The surface that the binder covers on its target, a VapC45 PIN like domain-containing protein from Actinomycetes, is largely helical. Aromatic and aliphatic side chains form a nonpolar patch, with arginines and aspartates nearby. The binder is a 64-residue minibinder that lays two helices against this surface.

Target sequence: MSTPRFDTSTTASPDHVPAAPQSSRWFVDENSLGVAKALAYVRGDITWPGAPDGPVPAGAADTAWLPIVGRAGLVVLTRDKRIRSRPLERQTLLDHGVRACFLTSGGSLDLFSQLRLWLRYWDDIESLVIEQPAPWLASVTRTGVRVFDTCGTDRQPS

Starting binder: SRERQLRIMREYLKQLLRQVDAQIREAERDGDRERLARLRRFRRQAIDFDNELAEEIRALEAAQ

This is the structural model for those sequences.
């Protein structure tokens, strides 16, 4: 069964063929595909690696998809602590101007518990997207959303 | 608005629960007891969350 597309408008005039990518705003990484698909039942602005018509192929390495999502201005939703904690990968994320939220409530959350946290704090995340200029890194926990890095100016010693 | 976002989440949970119920029927047909238990737990969690959203909406409406 095909997945319906319900994006109501990219503002096209009636005879205009939109050249823009899908109206996606959120990129869910490959470690959270169940969350991506669950969110997509309600929202038309979710993409993930291998999504139909999406800019990131399935299986793409971090070094391949970070430039893609940075250029597209997508906000990253992930559980992958390696990007947050590894200086080189963190610096690469910040250098591409990426905004990212890391779900950090422990490694054993089942799918619904992960989904609940994203939904519960979604409004706070949207406010952060509006109010905080890129780049930033934020954690999402059972107690809320907290920005923990905002700029690439704090570079590693060479 | 906050109330609108809550109502959208409830509609999402309704659609999610329809999918979960279909998967429960499959697990029952297959005799897959472990999958059935996980699906029933997931279903209960979704219902509980929907009840919380209903209460939050009620509180917002009462504050108007």
């Amino acid at each position: 069964m095909s997945t319906p597309r319900f994006d109501t408008s990219t503002t096209a005039s009636p005879d205009h063929v939109p050249a823009a990518p899908q109206s996606s705003r959120w990129f869910v990484d490959e470690n959270s595909l169940g969350v991506a698909k669950a969110l997509a039942y309600v929202r038309g602005d979710i993409t993930w690696p291998g999504a139909p018509d999406g800019p990131v192929p399935a299986g793409a390495a971090d070094t391949a998809w970070l430039p893609i999502v940075g250029r597209a201005g997508l906000v990253v939703l992930t559980r992958d602590k390696r990007i947050r904690s590894r200086p080189l990968e963190r610096q690469t994320l910040l250098d591409h101007g990426v905004r990212a939220c890391f779900l950090t409530s422990g490694g054993s959350l089942d799918l619904f518990s992960q989904l609940r946290l994203w939904l519960r704090y979604w409004d706070d995340i949207e406010s952060l997207v509006i109010e905080q200029p890129a780049p930033w890194l934020a954690s999402v926990t059972r107690t809320g959303v907290r920005v923990f890095d905002t700029c690439g100016t704090d570079r590693q010693p060479s | 608005s906050r109330e609108r976002q809550l109502r959208i989440m409830r509609e999402y949970l309704k659609q999610l629960l329809r999918q979960v119920d279909a998967q429960i029927r499959e697990a029952e047909r297959d005799g897959d007891r472990e999958r059935l238990a996980r699906l029933r737990r997931f279903r209960r969690q979704a219902i509980d969350f929907d009840n919380e959203l209903a209460e939050e909406i009620r509180a917002l409406e009462a504050a108007q």

All structures and effects described here come from computation, and none has been measured. Each step mutates the reference, the best binder so far, which at first is the starting design. Residues belong to the binder unless identified as the target's.

The first step is Q5E/E56D. Gln5, on helix 1, grazes target Asp123, while Glu56, on helix 2, has no steady partner. The pair is predicted to render the binder far less sticky toward the target. No reliable pose emerges, so the new contacts are unknown, although a carboxylate at position 5 may be repelled by target Asp123.

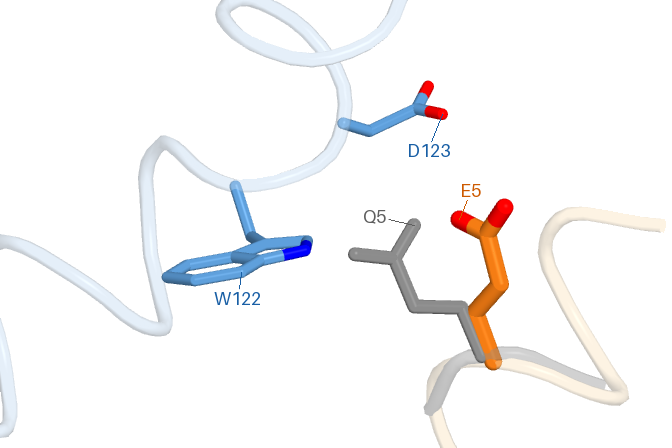
Q5E is laid onto the reference pose near target Trp122 and Asp123, with the old side chain gray, the new one orange and target residues blue. Only one of the repeated predictions is pictured each time, with dashes for its possible hydrogen bonds; a bond that most other predictions lack is treated as absent in the text.

In R2A/Y12L, Arg2 lies near the like charge of target Arg120. Tyr12, also on helix 1, hydrogen-bonds to the backbone of target Ala38 and rests against target Ala38, Tyr41, Val42, Leu115 and Leu119. Modeling suggests that the pair greatly loosens binding relative to the reference. The variant cannot be placed with confidence; losing the tyrosine's broad contact probably outweighs any relief of repulsion.

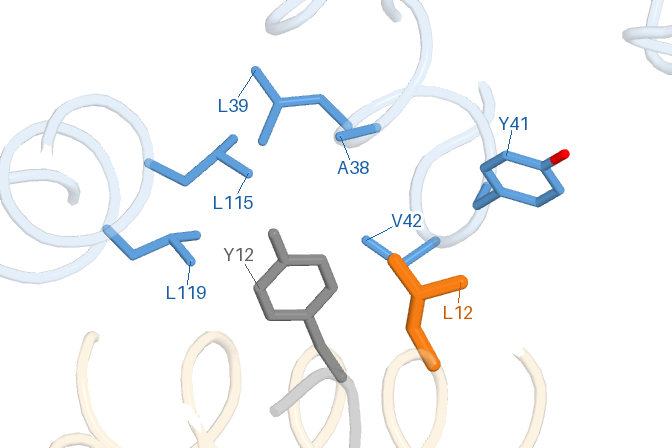
Y12L is shown with target Ala38, Tyr41, Val42, Leu115 and Leu119.

Y12R/F42L replaces the same tyrosine along with Phe42, which reaches from helix 2 to target Leu111 and Phe112. The predicted outcome is a large loss of binding. The geometry is unresolved, but a charge among nonpolar groups and the removal of a ring from each helix could both be costly.

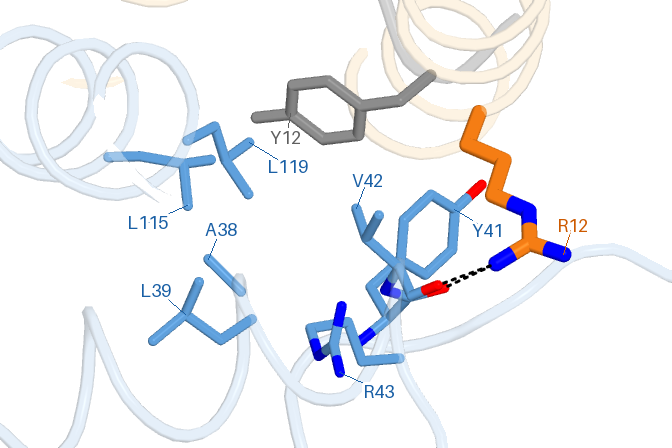
Y12R is shown with target Ala38, Tyr41, Val42, Arg43 and Leu119.

Q45G/A46L alters adjacent helix 2 residues that both touch target Phe112. Our model suggests that it severely hinders recognition of the target, and offers no dependable pose. Leucine may be too large for the space that alanine occupies, and glycine can weaken a helix, but this step cannot separate the two effects.

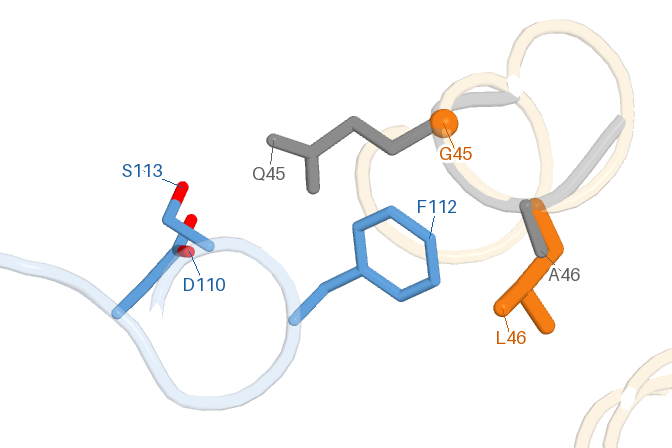
Q45G/A46L is overlaid on the reference pose beside target Asp110, Phe112 and Ser113.

R41E/A46I/E56D changes Arg41, which forms a salt bridge with target Asp110, together with Ala46 against target Phe112 and the unengaged Glu56. In the calculation, the binder becomes much less sticky. Its placement is uncertain. Charge reversal would set two carboxylates side by side, and isoleucine might crowd the target's ring.

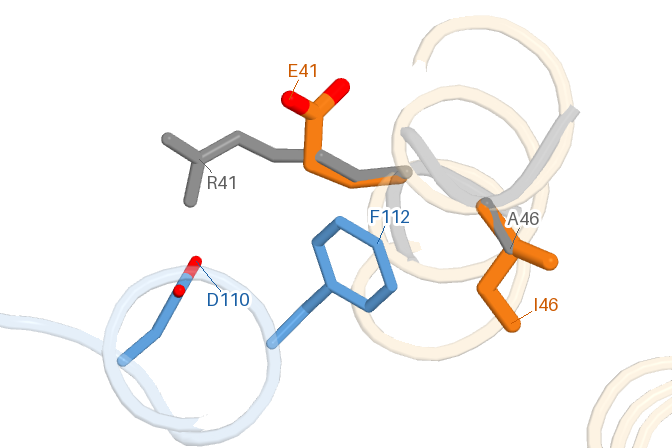
A46I and R41E are overlaid on the reference pose with target Asp110 and Phe112.

Y12F/Q45N removes the hydroxyl of Tyr12, the residue bonded to the backbone of target Ala38, and shortens Gln45 beside target Phe112. Compared with the reference, the modeled binding is looser. No trustworthy contacts can be read. Loss of the hydrogen bond is a plausible cause, though the shorter amide may contribute.

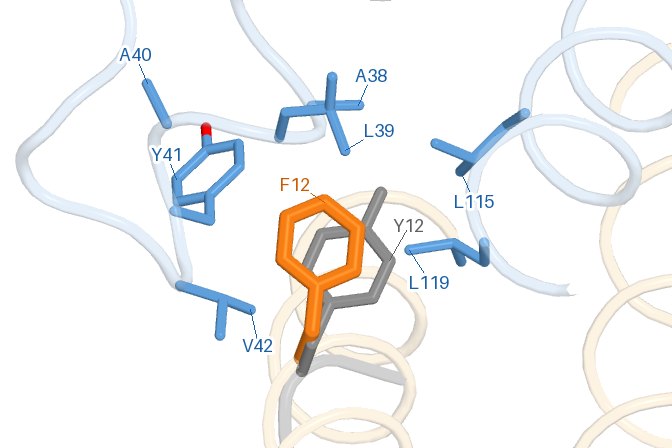
Y12F is superimposed on the reference pose near target Ala38, Tyr41 and Val42.

Q5K/I8W/L16F acts along helix 1, where Gln5, Ile8 and Leu16 lightly brush target Asp123, Val42 and Leu115, respectively. The computed result is a loss of binding, with no well-defined complex. A light contact need not imply spare room, and the larger rings may not fit.

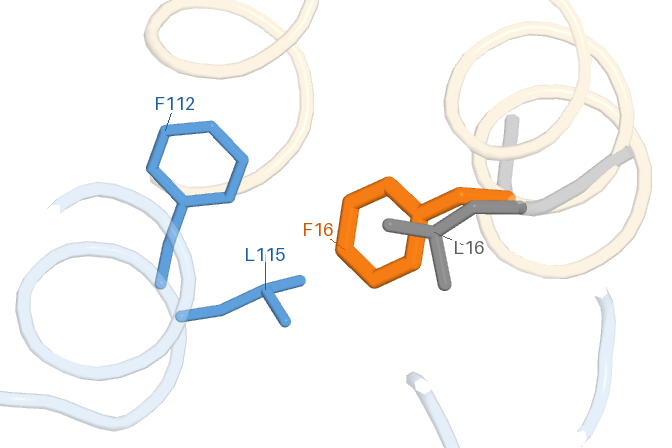
L16F is superimposed on the reference pose with target Phe112 and Leu115.

In Q19N/F49M, Gln19 on helix 1 touches and hydrogen-bonds to target Tyr41, while Phe49 on helix 2 lies against target Phe112, Arg116 and Leu119. The model indicates that recognition is strongly hindered. The pose is unsettled, but asparagine may fall short of its partner, and flexible methionine lacks the flat face of a ring.

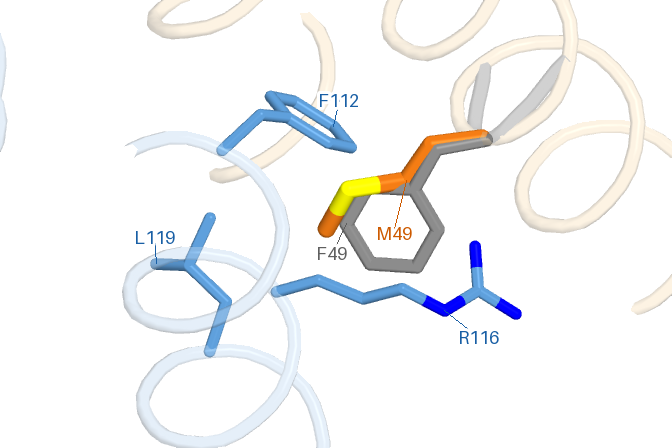
F49M is laid onto the reference pose among target Phe112, Arg116 and Leu119.

R41K/A46V exchanges the cation paired with target Asp110 and enlarges the alanine next to target Phe112. These mutations are expected to leave the binder less sticky. Without a credible pose the explanation is tentative: lysine may bridge less well than arginine, and β-branched valine is bulkier than alanine and less suited to a helix.

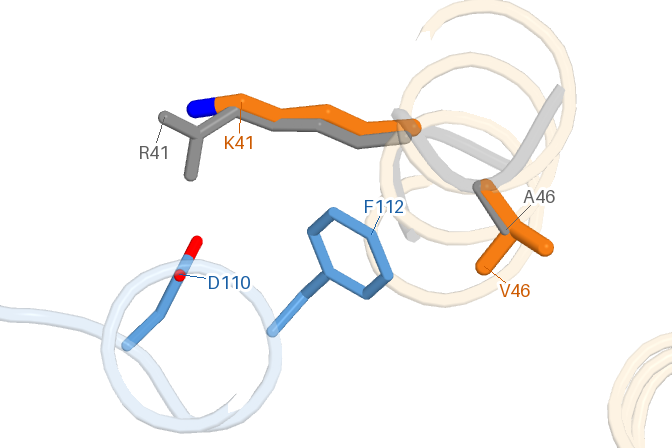
A46V and R41K are laid onto the reference pose beside target Asp110 and Phe112.

R41W/F49L replaces the arginine that pairs with target Asp110 and the ring that meets target Phe112, Arg116 and Leu119. Modeling points to much looser binding than in the reference, and leaves the arrangement in doubt. Tryptophan cannot form the salt bridge and leucine offers less surface, so either could be responsible.

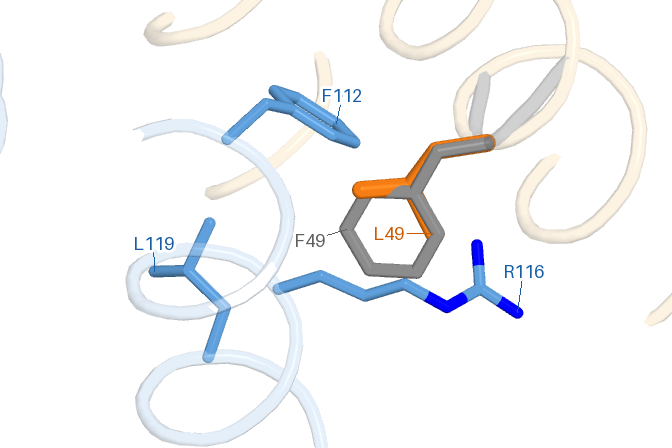
F49L is overlaid on the reference pose with target Phe112, Arg116 and Leu119.

Y12I/F42L puts aliphatic residues in place of Tyr12, whose partners include target Ala38 and Val42, and Phe42, which meets target Leu111 and Phe112. The predicted outcome is a loss of binding. The new contacts cannot be assigned, but hydrophobicity alone seems not to replace the shape and reach of these aromatic residues.

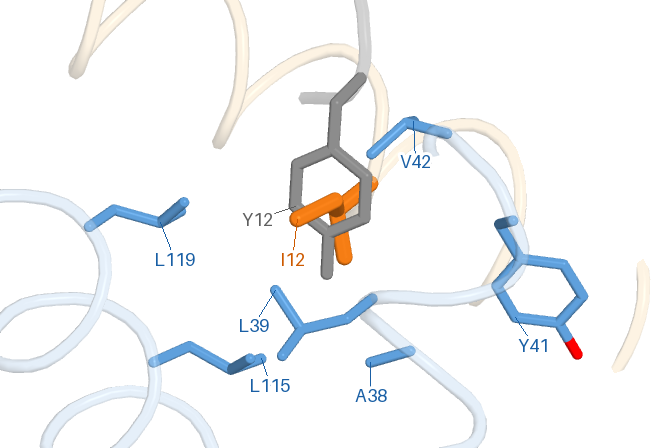
Y12I is shown with target Ala38, Tyr41, Val42, Leu115 and Leu119.

In Q15I/L39N, Gln15 on helix 1 only skims target Tyr41, and Leu39 on helix 2 makes no lasting contact. Our model suggests that the pair greatly enhances recognition, and this variant becomes the reference.

Ile15 packs against target Tyr41 and Val42, while Asn39 has no steady partner. The pose shifts: Leu16 gains contact with target Val42, and Tyr12 trades its hydrogen bond to the backbone of target Ala38 for one to target Arg43. A better nonpolar match at position 15 is the likely reason, although an indirect effect of L39N cannot be excluded.

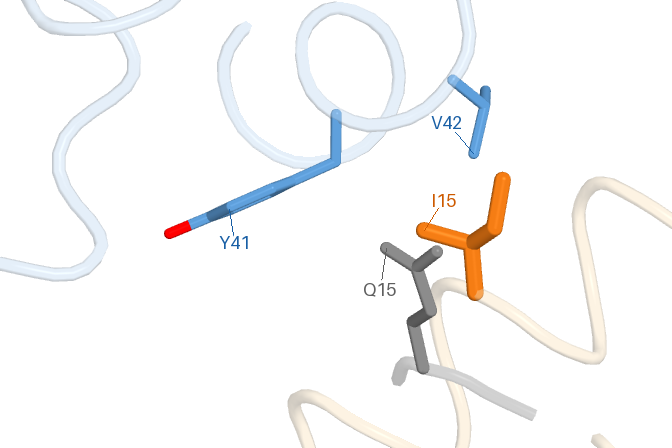
Q15I is shown with target Tyr41 and Val42.

Q19E/Q45N starts from this reference, in which Gln19 rests on target Tyr41, and Gln45 touches target Phe112 and hydrogen-bonds to target Asp110 and Ser113. The binder is predicted to become far less sticky. It adopts a different pose, where Glu19 has no steady contact and Asn45 keeps target Asp110 and Phe112 but loses the serine. A charge may be poorly tolerated beside target Tyr41, and the shorter amide may lack reach.

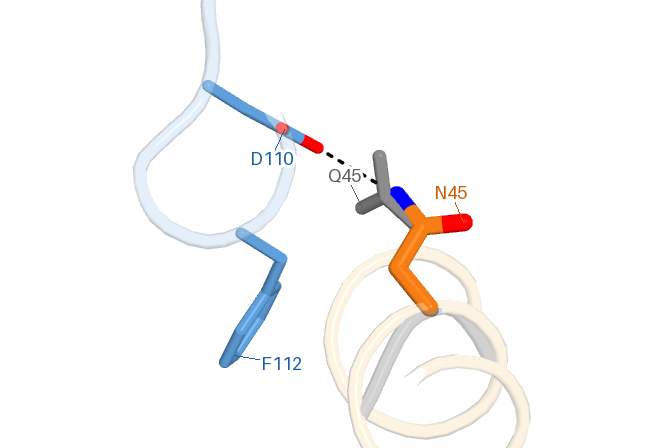
Q45N is shown near target Asp110 and Phe112, with the old binder laid onto the new pose.

Q5R/Q45Y changes Gln5, now packed against target Asp123, and the same Gln45 beside target Asp110, Phe112 and Ser113. The calculation suggests that binding loosens sharply relative to the reference. No convincing pose is found. Arginine could in principle pair with the aspartate, so the bulk of tyrosine is the more obvious suspect, though this is unproven.

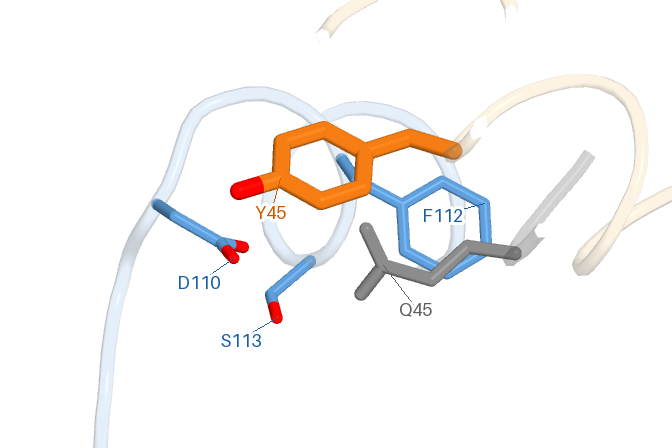
Q45Y is shown with target Asp110, Phe112 and Ser113.

In Q23R/F42Y/A46M, Gln23 on helix 1 has no regular partner, Phe42 contacts target Leu111 and Phe112, and Ala46 also meets target Phe112. The computed outcome is a large loss of binding, with no secure placement. A hydroxyl may be hard to bury at position 42, and methionine, like the other enlargements of Ala46, may cause crowding.

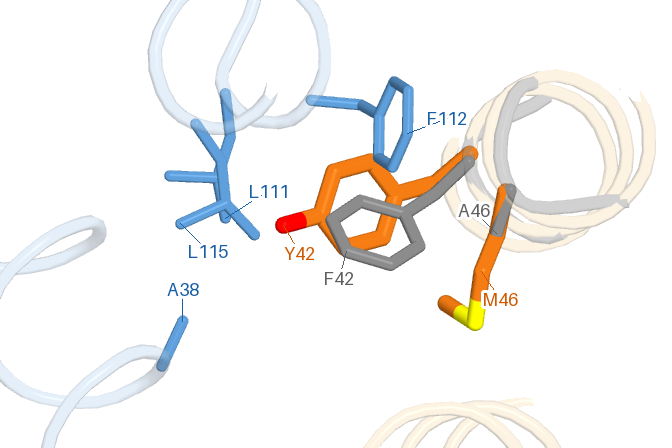
F42Y and A46M are superimposed on the reference pose near target Leu111, Phe112 and Leu115.

Y12W/F42I/F49W alters Tyr12, against target Val42, Arg43 and Leu119; Phe42, against target Leu111 and Phe112; and Phe49, against target Phe112 and Arg116. According to the model, recognition is badly hindered. The bound geometry is undetermined, but the indoles may be too large, and isoleucine may fill the phenyl ring's place poorly.

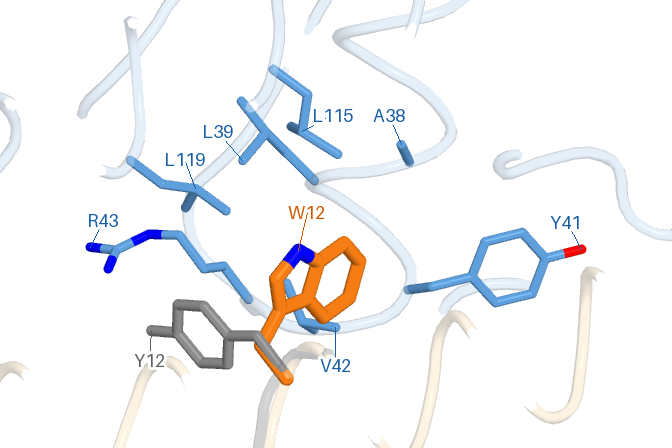
Y12W is laid onto the reference pose near target Val42, Arg43 and Leu119.

Q19V/Q23Y/R41Q replaces Gln19 on target Tyr41, the unengaged Gln23, and Arg41 in its salt bridge with target Asp110. Together the mutations are predicted to render the binder stickier, and all three pass into the reference.

Val19 contacts target Phe6 and Tyr41. Tyr23 lies against target Phe6 and Asp7, hydrogen-bonding to their backbone and to target Tyr41, and Phe42 also gains target Phe6. Gln41 holds target Asp110 through a hydrogen bond. Engaging the target's N-terminal loop probably explains the gain, although no single mutation can be credited.

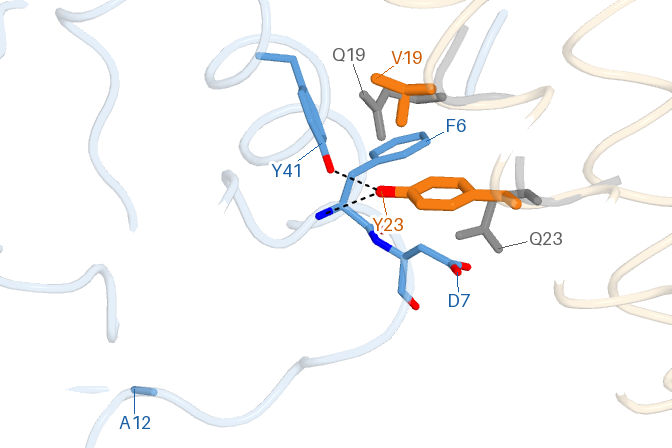
Q23Y and Q19V are shown with target Phe6, Asp7, Ala12 and Tyr41.

In I15N/E26Y, Ile15 sits against target Val42, and Glu26, farther along helix 1, is near the like charge of target Asp7. The modeled complex suggests far looser binding than in the reference. Asn15 still touches target Val42, but Tyr26 finds no steady partner. The pose shifts, with Tyr12 returning from target Arg43 to the backbone of target Ala38, Leu16 leaving that alanine, and Phe49 gaining target Leu119. The result is consistent with a preference for a nonpolar residue at position 15, though E26Y may share the blame.

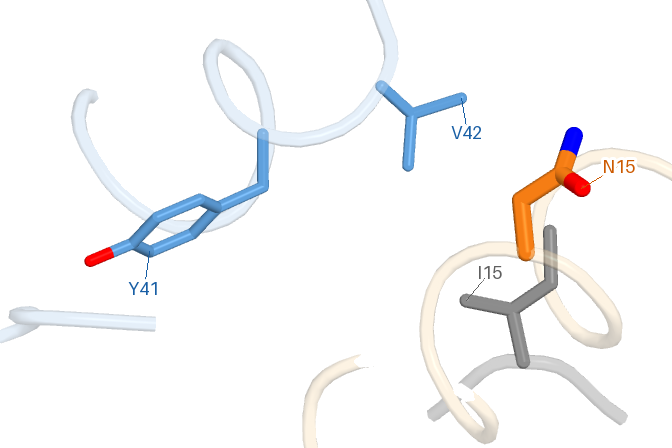
I15N is shown with target Tyr41 and Val42.

M9K/Q45G changes Met9, which reaches from helix 1 to target Leu119, and Gln45, which hydrogen-bonds to target Asp110 and touches target Phe112. The predicted outcome is a gain in binding, and both mutations are kept.

Lys9 runs along target Leu119 and Trp122 and forms a salt bridge with target Asp123, whereas Gly45 scarcely reaches target Phe112. Phe49 gains target Leu119, Gln41 exchanges its hydrogen bond to target Asp110 for simple packing, and Arg35 approaches the like charge of target Arg5. Lysine plausibly helps by combining a nonpolar stem with a charged tip. Glycine is tolerated in this setting, which hints that leucine was the burden in Q45G/A46L, although the backgrounds differ.

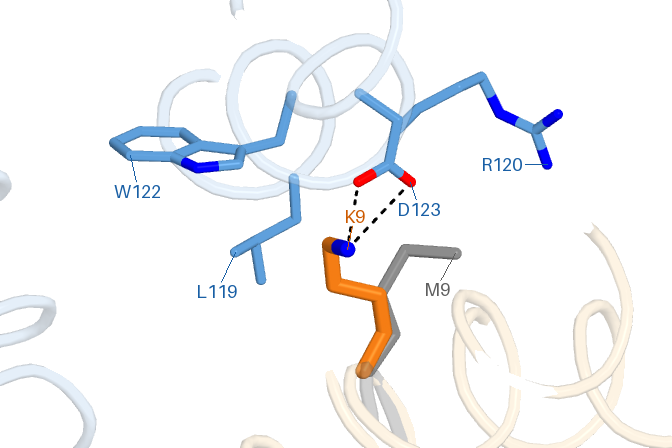
M9K is shown with target Leu119, Arg120, Trp122 and Asp123.

The best design overall carries M9K/Q15I/Q19V/Q23Y/L39N/R41Q/Q45G. Its interface is modeled with confidence, and its predicted binding is far better than that of the start.

Final binder: SRERQLRIKREYLKILLRVVDAYIREAERDGDRERLARNRQFRRGAIDFDNELAEEIRALEAAQ

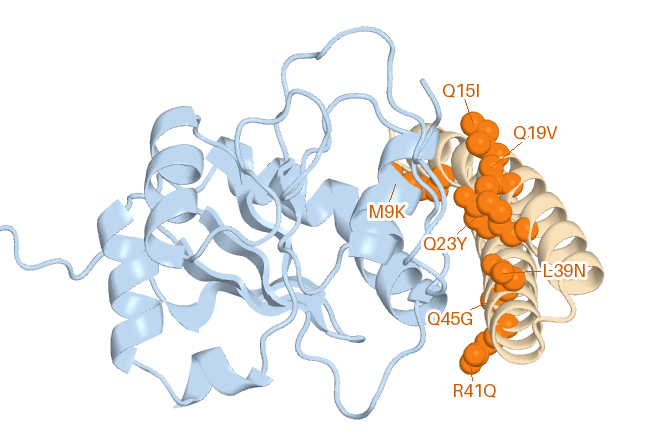
The final complex is shown with the target pale blue, the binder pale orange and side chains that differ from the start as orange spheres.

For this target, the predictions favor an aromatic core: Tyr12 against target Val42, Arg43 and Leu119, with Phe42 and Phe49 around target Phe112 and a small Ala46 between them. Along helix 1 they favor aliphatic residues at positions 15, 16 and 19, covering target Phe6, Ala38, Tyr41 and Val42. A tyrosine at position 23 extends the interface onto the target's N-terminal loop and hydrogen-bonds to target Tyr41.

Around this core, the favored design offers complementary charges. Lys9 pairs with target Asp123, Glu26 with target Arg5, Arg35 with target Asp7, Glu52 with target Arg116 and Arg120, and Glu56 with target Arg120. Neither the original salt bridge at position 41 nor the glutamine at position 45 appears indispensable.

The predictions disfavor variants that replace the core aromatics, enlarge Ala46, make position 15 polar, or place acidic residues beside target Asp110, Asp123 or Tyr41. Because every mutation is tested in company, and many weaker variants lack a reliable pose, these preferences are inferences from combinations of changes.